# Nanobody mutations against an RA domain-containing protein

The target was apoptosis-stimulating of p53 protein 2-like RA domain-containing protein.

Target sequence: MLNFDCRSMILTVYLSDGEQALTEVPITPETSCRDVVEFCKEPGESGCHLAEVWRGNERAIPFEHMMYEHLQKWGPRKQEVKFFLRHEDSPTESSDQGGCNSNPFAVCN

Starting nanobody, numbered sequentially along the chain: QLQLVESGGGLVQAGGSMRLSCAASRNIGYGRMGWHRQAPGKQRELVAKIFKSMIQYADSVKGRFTISRDNTKNTVYLQMNSLKVEDTAVYYCAASDYYYDEYYWGQGTQVTVSS

The predicted pose of the binder on its target:
């Protein structure tokens, strides 16, 4: 289907853990997660990512995901999901490279 | 380097209108542009920002201020109507250069609203 109807959704993004600061972002089928992050962050901020929290489980959303489709995949459960702008994520935190420092006798070569 | 050149500030009576302009020295593509302000003794706060079709205003200025952008001139505007004494501040333009992951601030322009 070619999305000619120009539909949009409103994504609420919380800017702090206290949920007192938030931004409402209009999402179209062409809006990427990276676009949302760029819109929500303040000038000079770095290391930001968008996180989704569902029933206490938090996951980072990959920057390349299209948020309209992403929200549709949540379906009815999107009403239970909250979205946060986070500042502490590192794209390399899951890398094996850091493990060598925590165990100097590991085979890192 | 990116330079942001602000213009349009000054003195205005409460209830009046003023338009600020901020021109970027080079094409920043779809970089985010916006306005912040800092009143004496207060922290700098967001006034309005625009990125592609996305726009946000601070609650204190909604319905009175309008941000707009002319990408052909690399310029962002802030139309300020129904000005209040509380709007007195130095107004700073801010812009991102998405491809170089850098943020730039203008020099600031004083807006003074007299009662």
């Amino acid at each position: 289907m070619l999305n000619f109807d120009c539909r949009s959704m409103i994504l609420t993004v919380y800017l702090s853990d206290g949920e007192q600061a938030l931004t409402e972002v209009p999402i179209t089928p062409e809006t990427s997660c990276r676009d949302v992050v760029e819109f929500c962050k303040e000038p000079g901020e770095s290391g930001c990512h968008l996180a989704e929290v569902w029933r206490g489980n938090e996951r980072a959303i990959p920057f390349e995901h299209m948020m309209y489709e992403h929200l549709q995949k949540w379906g009815p459960r999107k009403q239970e999901v909250k979205f946060f702008l986070r500042h502490e994520d590192s794209p390399t935190e899951s890398s094996d490279q850091g493990g060598c420092n925590s165990n100097p006798f590991a085979v890192c070569n | 380097q990116l330079q942001l050149v602000e213009s349009g500030g000054g003195l205005v009576q409460a209830g009046g209108s003023m338009r600020l302009s901020c021109a970027a020295s080079r094409n920043i593509g779809y970089g985010r542009m916006g306005w912040h302000r800092q009143a004496p003794g207060k922290q700098r706060e967001l006034v309005a920002k625009i990125f592609k079709s996305m726009i946000q205003y601070a609650d204190s200025v909604k319905g009175r201020f309008t941000i707009s952008r002319d990408n052909t001139k690399n310029t962002v505007y802030l139309q300020m109507n129904s000005l209040k004494v509380e709007d007195t501040a130095v107004y700073y333009c801010a812009a991102s250069d998405y491809y170089y992951d850098e943020y730039y601030w203008g020099q600031g322009t004083q807006v003074t609203v007299s009662s």

All structures and binding effects described here were predicted by computation, and none was measured experimentally.

## CDR1, CDR2 and the target helix

The first candidate combined R32→T in CDR1 with K49→I in CDR2, and its predicted affinity trailed that of the starting sequence, which remained the parent. Binder R32 had hydrogen-bonded to the backbone of target F39 and K41, and binder K49 to that of F39. The candidate could not be placed reliably, but threonine is probably too short to reach, and an isoleucine side chain cannot donate a hydrogen bond.

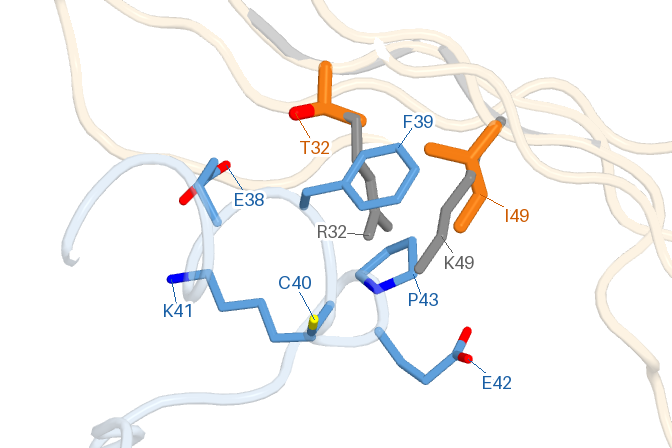
R32→T and K49→I overlaid on the parent pose near target F39 and K41, with old side chains gray, new ones orange and target residues blue. Each close-up shows one of several predicted models, with close polar atoms joined by dashes; the text follows the consensus of the predictions, so the two can differ.

With K49→Y and the CDR3 mutation Y98→Q, the modelled interface was likely worse than the parent's, and the pair was dropped. No dependable pose emerged. A bulky ring may have disturbed the hold of binder K49 on target F39, or glutamine may have replaced Y98 poorly against target R34 and E38.

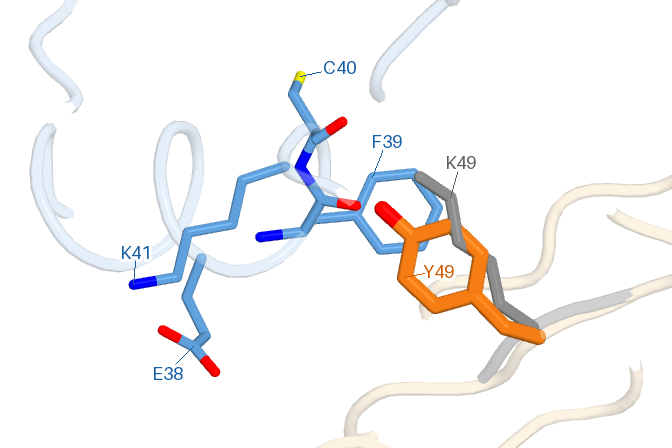
K49→Y overlaid on the parent pose near target E38 to K41.

In the candidate carrying K52→Q and Q56→R, both in CDR2, binding was predicted to be weaker, and the parent was kept. Binder K52 had formed a salt bridge with target D35, while Q56 lay against target F39. Losing the charge pair was a plausible cost, although the new geometry was uncertain.

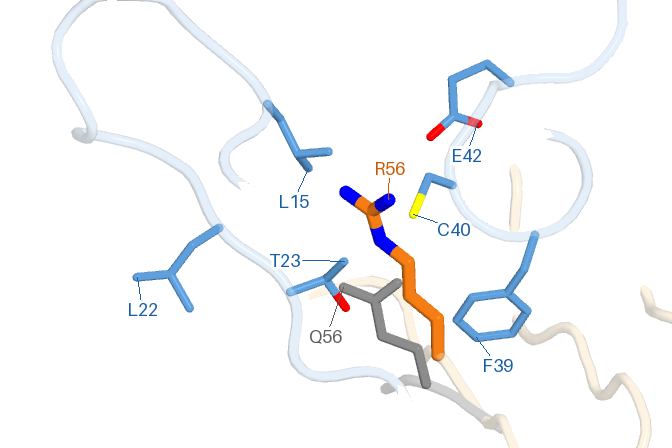
Q56→R beside target T23 and F39.

## CDR3, the target loop and the adjoining helix

The predicted affinity conferred by Y103→F in CDR3 exceeded that of the parent, and this candidate became the parent sequence. Tyrosine had rested on target K41, P43 and G44, and phenylalanine kept the K41 and P43 contacts. No new contact explained the gain, though the hydroxyl may have been unfavorable to bury without a partner.

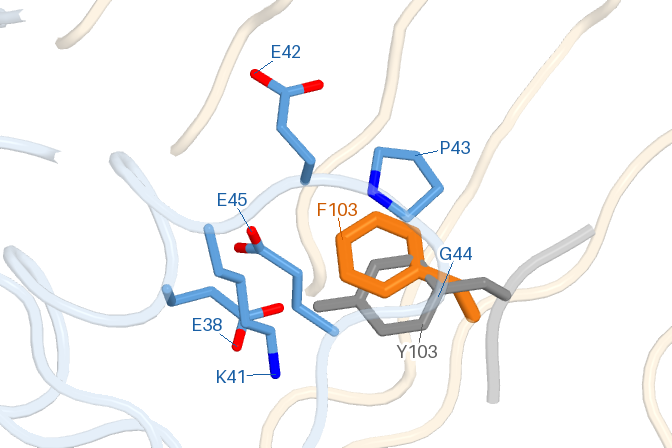
Y103→F beside target K41, P43 and G44.

For R32→L, I55→L and F103→L together, the computed interface was likely poorer, and none was retained. Leucine could not supply the side-chain hydrogen bonds of binder R32, and it offered no ring to target K41 and P43 at position 103. Binder I55, in CDR2, had only grazed target F39. Without a reliable pose, these explanations remained tentative.

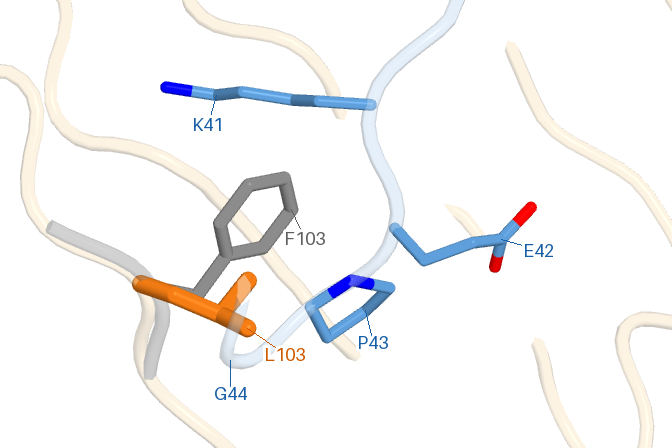
F103→L overlaid on the parent pose near target K41 and P43.

In the K52→L and F103→L candidate, predicted binding was far weaker than in the parent, which stood unchanged. The binding mode was unresolved, but the pair removed both the charge facing target D35 and the ring on target P43, possibly loosening helix and loop at once.

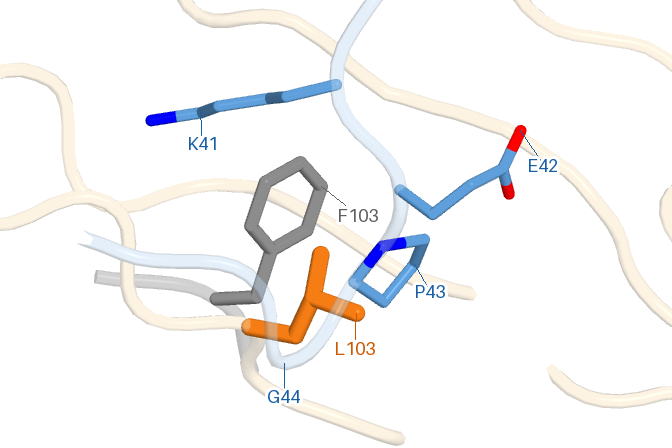
F103→L superimposed on the parent pose beside target K41 to G44.

The expected affinity with F51→R, M54→I and A94→W fell far below the parent's, and the set was discarded. In CDR2, F51 had covered target D35, E38 and F39, and M54 had touched target V25, P26, D35 and F39. Binder A94 had no stable contact in this parent. A buried charge, altered branching or added bulk could each explain why no convincing pose was found.

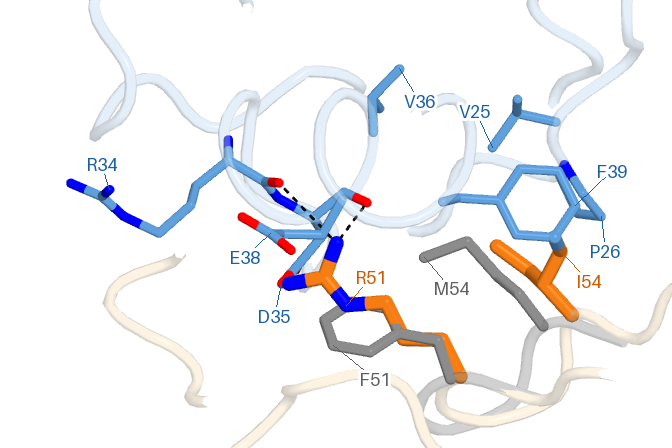
M54→I and F51→R near target V25, P26, D35 and F39.

The modelled interface for Y98→F with F103→V was likely much worse than the parent's, so neither was kept. Binder Y98 had hydrogen-bonded to target D35, presumably through the hydroxyl that phenylalanine lacks, and valine offered less surface to target K41 and P43. The candidate's placement was too uncertain to confirm either loss.

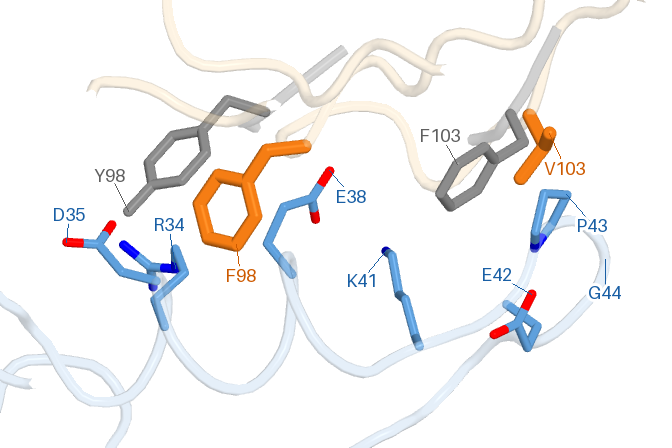
F103→V and Y98→F overlaid on the parent pose near target R34, D35, K41 and P43.

With I55→V and F103→V, binding was again predicted to be far weaker, and the parent stayed. No trustworthy structure resulted. Because binder I55 barely reached target F39, suspicion fell on the lost ring at 103, although that mutation was never tested alone.

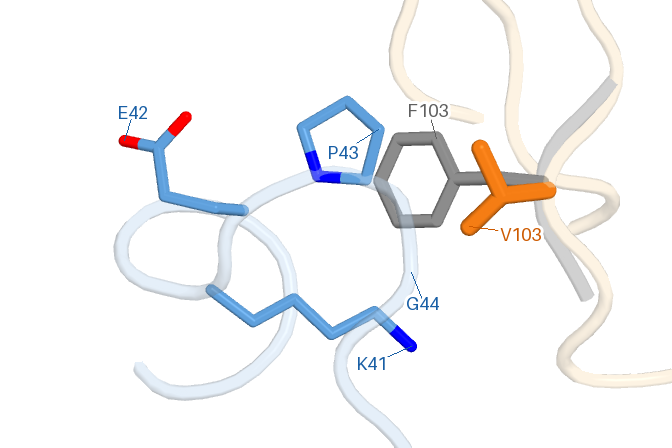
F103→V overlaid on the parent pose beside target K41 to G44.

The predicted affinity conferred by I55→M and F103→W roughly equalled that of the parent, which was retained. Binder W103 spread across target K41 to G44 and hydrogen-bonded to the backbone of E42 and E45. Binder D101 gained contact with target S46, while M55 stayed marginal. The loop apparently accommodated a larger ring, but the contacts did not explain the lack of a net gain.

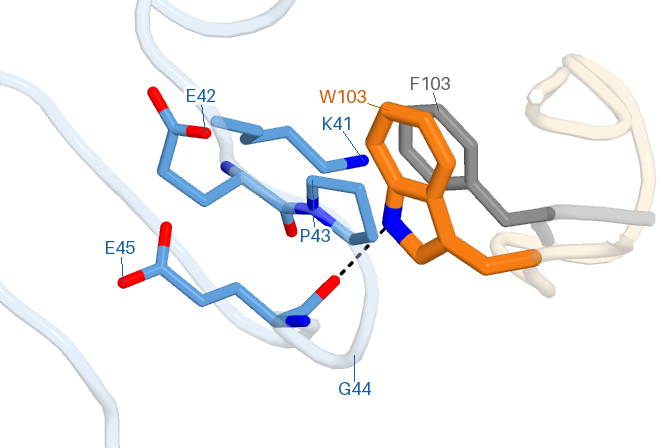
F103→W beside target K41 to E45.

## The helix face and its flanking charges

For F51→A, K52→N and D101→S, the computed interface was likely far worse, and the candidate was set aside. Its pose was undetermined. The mutations removed the ring lying on the target helix and the charges behind the salt bridges from binder K52 to target D35 and from binder D101 to target K41. Any of these could have mattered.

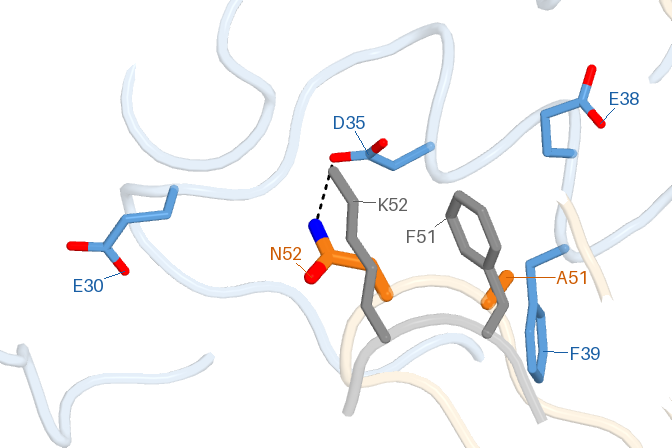
F51→A and K52→N near target E30, D35, E38 and F39.

In the candidate with R32→Q, F51→L and Y99→E, predicted binding was far stronger, and it became the parent sequence. Binder Q32 kept the hydrogen bonds to the backbone of target F39 and K41 and added that of E38. An amide both donates and accepts hydrogen bonds, which may suit the exposed backbone where this helix ends. Binder L51 preserved the packing on target D35, E38 and F39, while E99 in CDR3 only brushed target R34. Elsewhere, binder K52, M54 and Y98 gained interactions with target E30, V36 and R34, respectively. No single mutation could be credited.

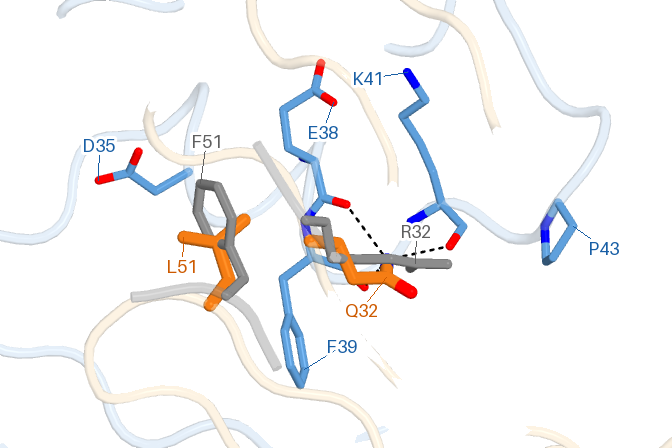
R32→Q and F51→L near target D35, E38, F39 and K41.

The expected affinity with K49→L and D101→Y trailed the new parent's by a wide margin, and both were dropped. Binder K49 had bonded to the backbone of target F39. Binder D101 had paired with target K41, touched S46 and bonded to the G47 backbone. Loss of these polar links was a reasonable inference, though the complex could not be modelled with confidence.

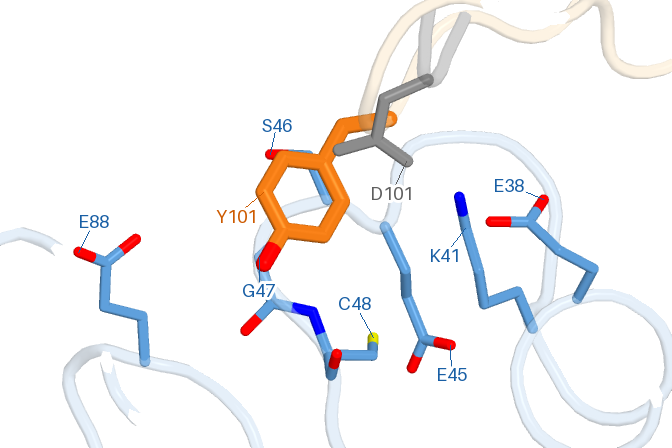
D101→Y overlaid on the parent pose near target K41, S46 and G47.

The modelled interface for D101→R alone was likely worse, so aspartate was retained. Arginine turned an unfavorable approach to target E38 into a salt bridge, but it sat near the positive target residues R34 and K41 and gave up the S46 and G47 contacts. Hydrogen bonds from binder Q32 to target F39 and K41, and from binder Y98 to target R34, also disappeared. These costs appeared to outweigh the new charge pair.

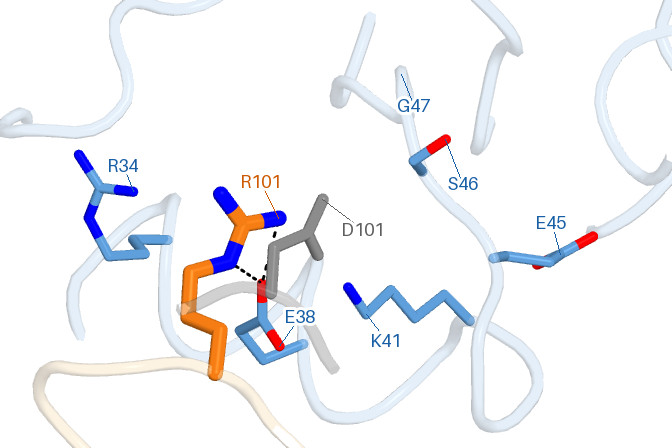
D101→R among target R34, E38 and K41.

In the S96→D and F103→W candidate, binding was computed to be weaker, and the parent was kept. Binder D96 in CDR3 placed a negative charge near target E38, and W103 touched only target P43. Binder Q32 gained packing on target F39, but Q32 and Y98 lost the same hydrogen bonds as with D101→R. Since tryptophan had been tolerated earlier, repulsion was the likelier cause.

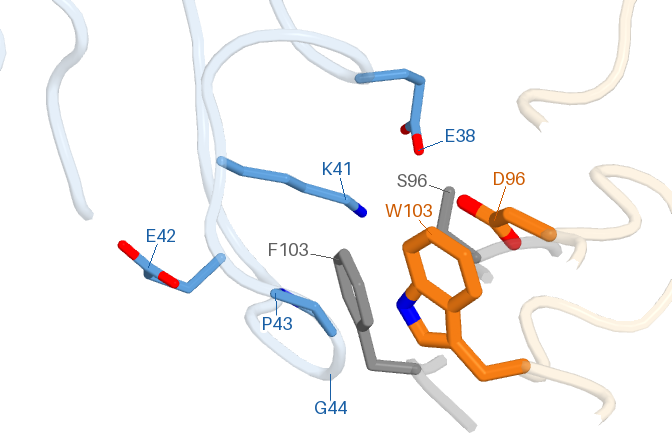
F103→W and S96→D near target E38 and P43.

## CDR2 and the rim of the site

The predicted affinity conferred by I50→L, K52→Y and Q56→E fell far short of the parent's, and the set was rejected. Binder K52 had engaged target D35 and the E30 backbone, Q56 had bonded to target T23 and leaned on F39, and I50 had scarcely met the target. With no credible pose, the loss could not be assigned.

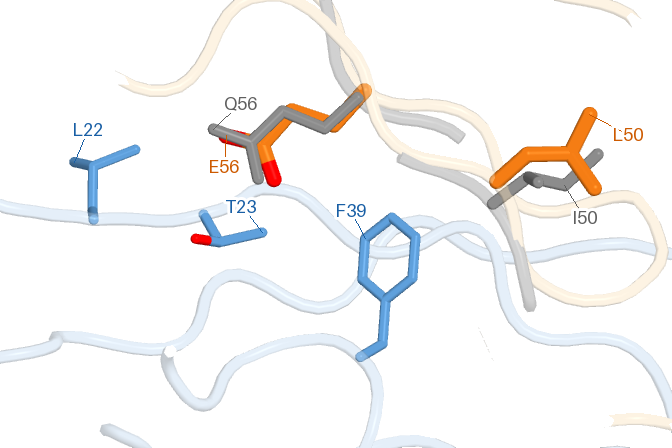
Q56→E and I50→L near target L22, T23 and F39.

For K52→Y, S53→H and F103→W, the computed interface was likely on a par with the parent's and did not displace it. Binder Y52 still touched target D35 but lost the salt bridge and the E30 bond. Binder H53 kept a bond to the target P26 backbone and added packing on P26 and T28, while W103 again bonded to the target loop backbone. Binder S96 gained a bond to target K41, whereas M54, Q56 and Y98 shed contacts. Gains and losses may have cancelled.

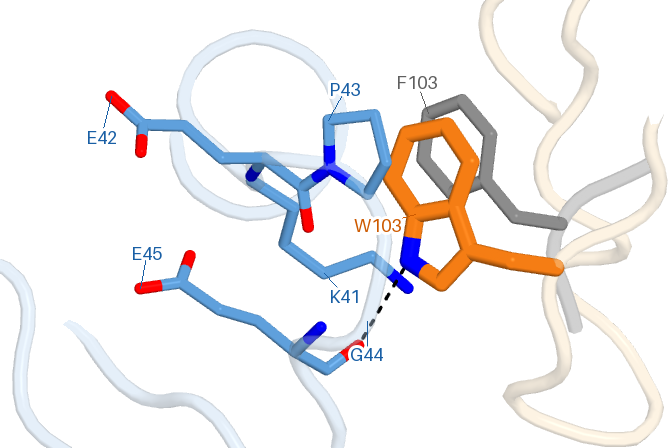
F103→W alongside target K41 to E45.

## CDR3 and CDR1 at the ends of the helix

With Y98→R and Y100→T, predicted binding was stronger, and this candidate became the parent sequence. Binder R98 kept the packing on target R34 and E38 and replaced a hydrogen bond to D35 with a salt bridge, which plausibly outweighed the nearby positive charge of R34. Neither residue at binder position 100 contacted the target consistently, though an indirect contribution remained possible.

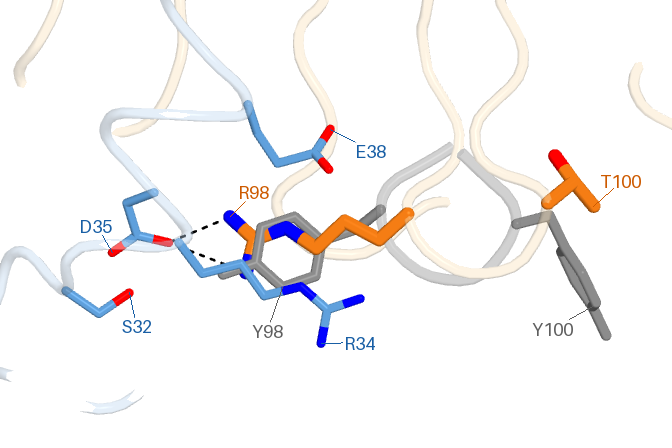
Y98→R and Y100→T with target R34, D35 and E38.

The predicted affinity conferred by G31→I in CDR1 lay far below the parent's, and glycine was kept. Neither residue made a lasting target contact, yet the pose shifted and neighboring Q32 lost its bonds to the backbone of target E38, F39 and K41. Glycine probably provided the space or backbone shape needed to position Q32.

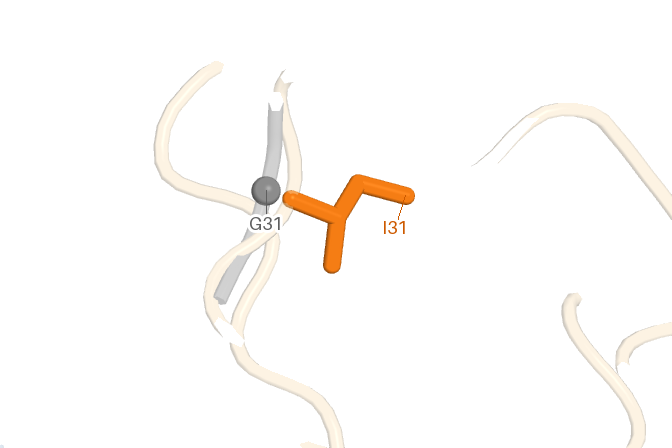
G31→I, with the parent binder overlaid on the new pose and no target residue near enough to be drawn.

## The interface as a whole

The best design carried R32→Q, F51→L, Y98→R, Y99→E, Y100→T and Y103→F. It was predicted to bind far better than the starting nanobody, with moderate confidence in the modelled interface.

Final sequence: QLQLVESGGGLVQAGGSMRLSCAASRNIGYGQMGWHRQAPGKQRELVAKILKSMIQYADSVKGRFTISRDNTKNTVYLQMNSLKVEDTAVYYCAASDRETDEFYWGQGTQVTVSS

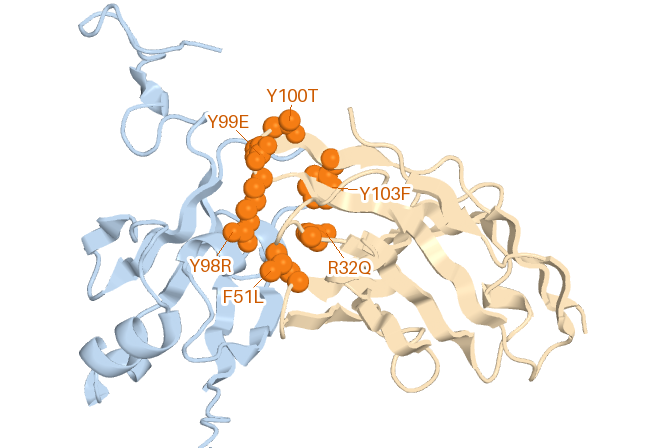
The final complex, with the target pale blue, the binder pale orange and side chains that differ from the start as orange spheres.

The predictions favored a binder that held both the target helix and the loop after it. Binder Q32 and K49 supplied hydrogen bonds to the backbone around target F39, while hydrophobic L51 and M54 covered the helix face. Positive side chains at binder positions 52 and 98 paired with target D35, and a negative one at 101 paired with target K41. An aromatic residue at 103, with phenylalanine sufficient, joined framework H36 and W105 on target P43.

Single mutations argued against bulk at binder position 31 and a positive charge at 101. Less directly, combined mutations argued against aliphatic residues at 103, an acid at 96, alanine or arginine at 51, threonine or leucine at 32, and replacement of K49.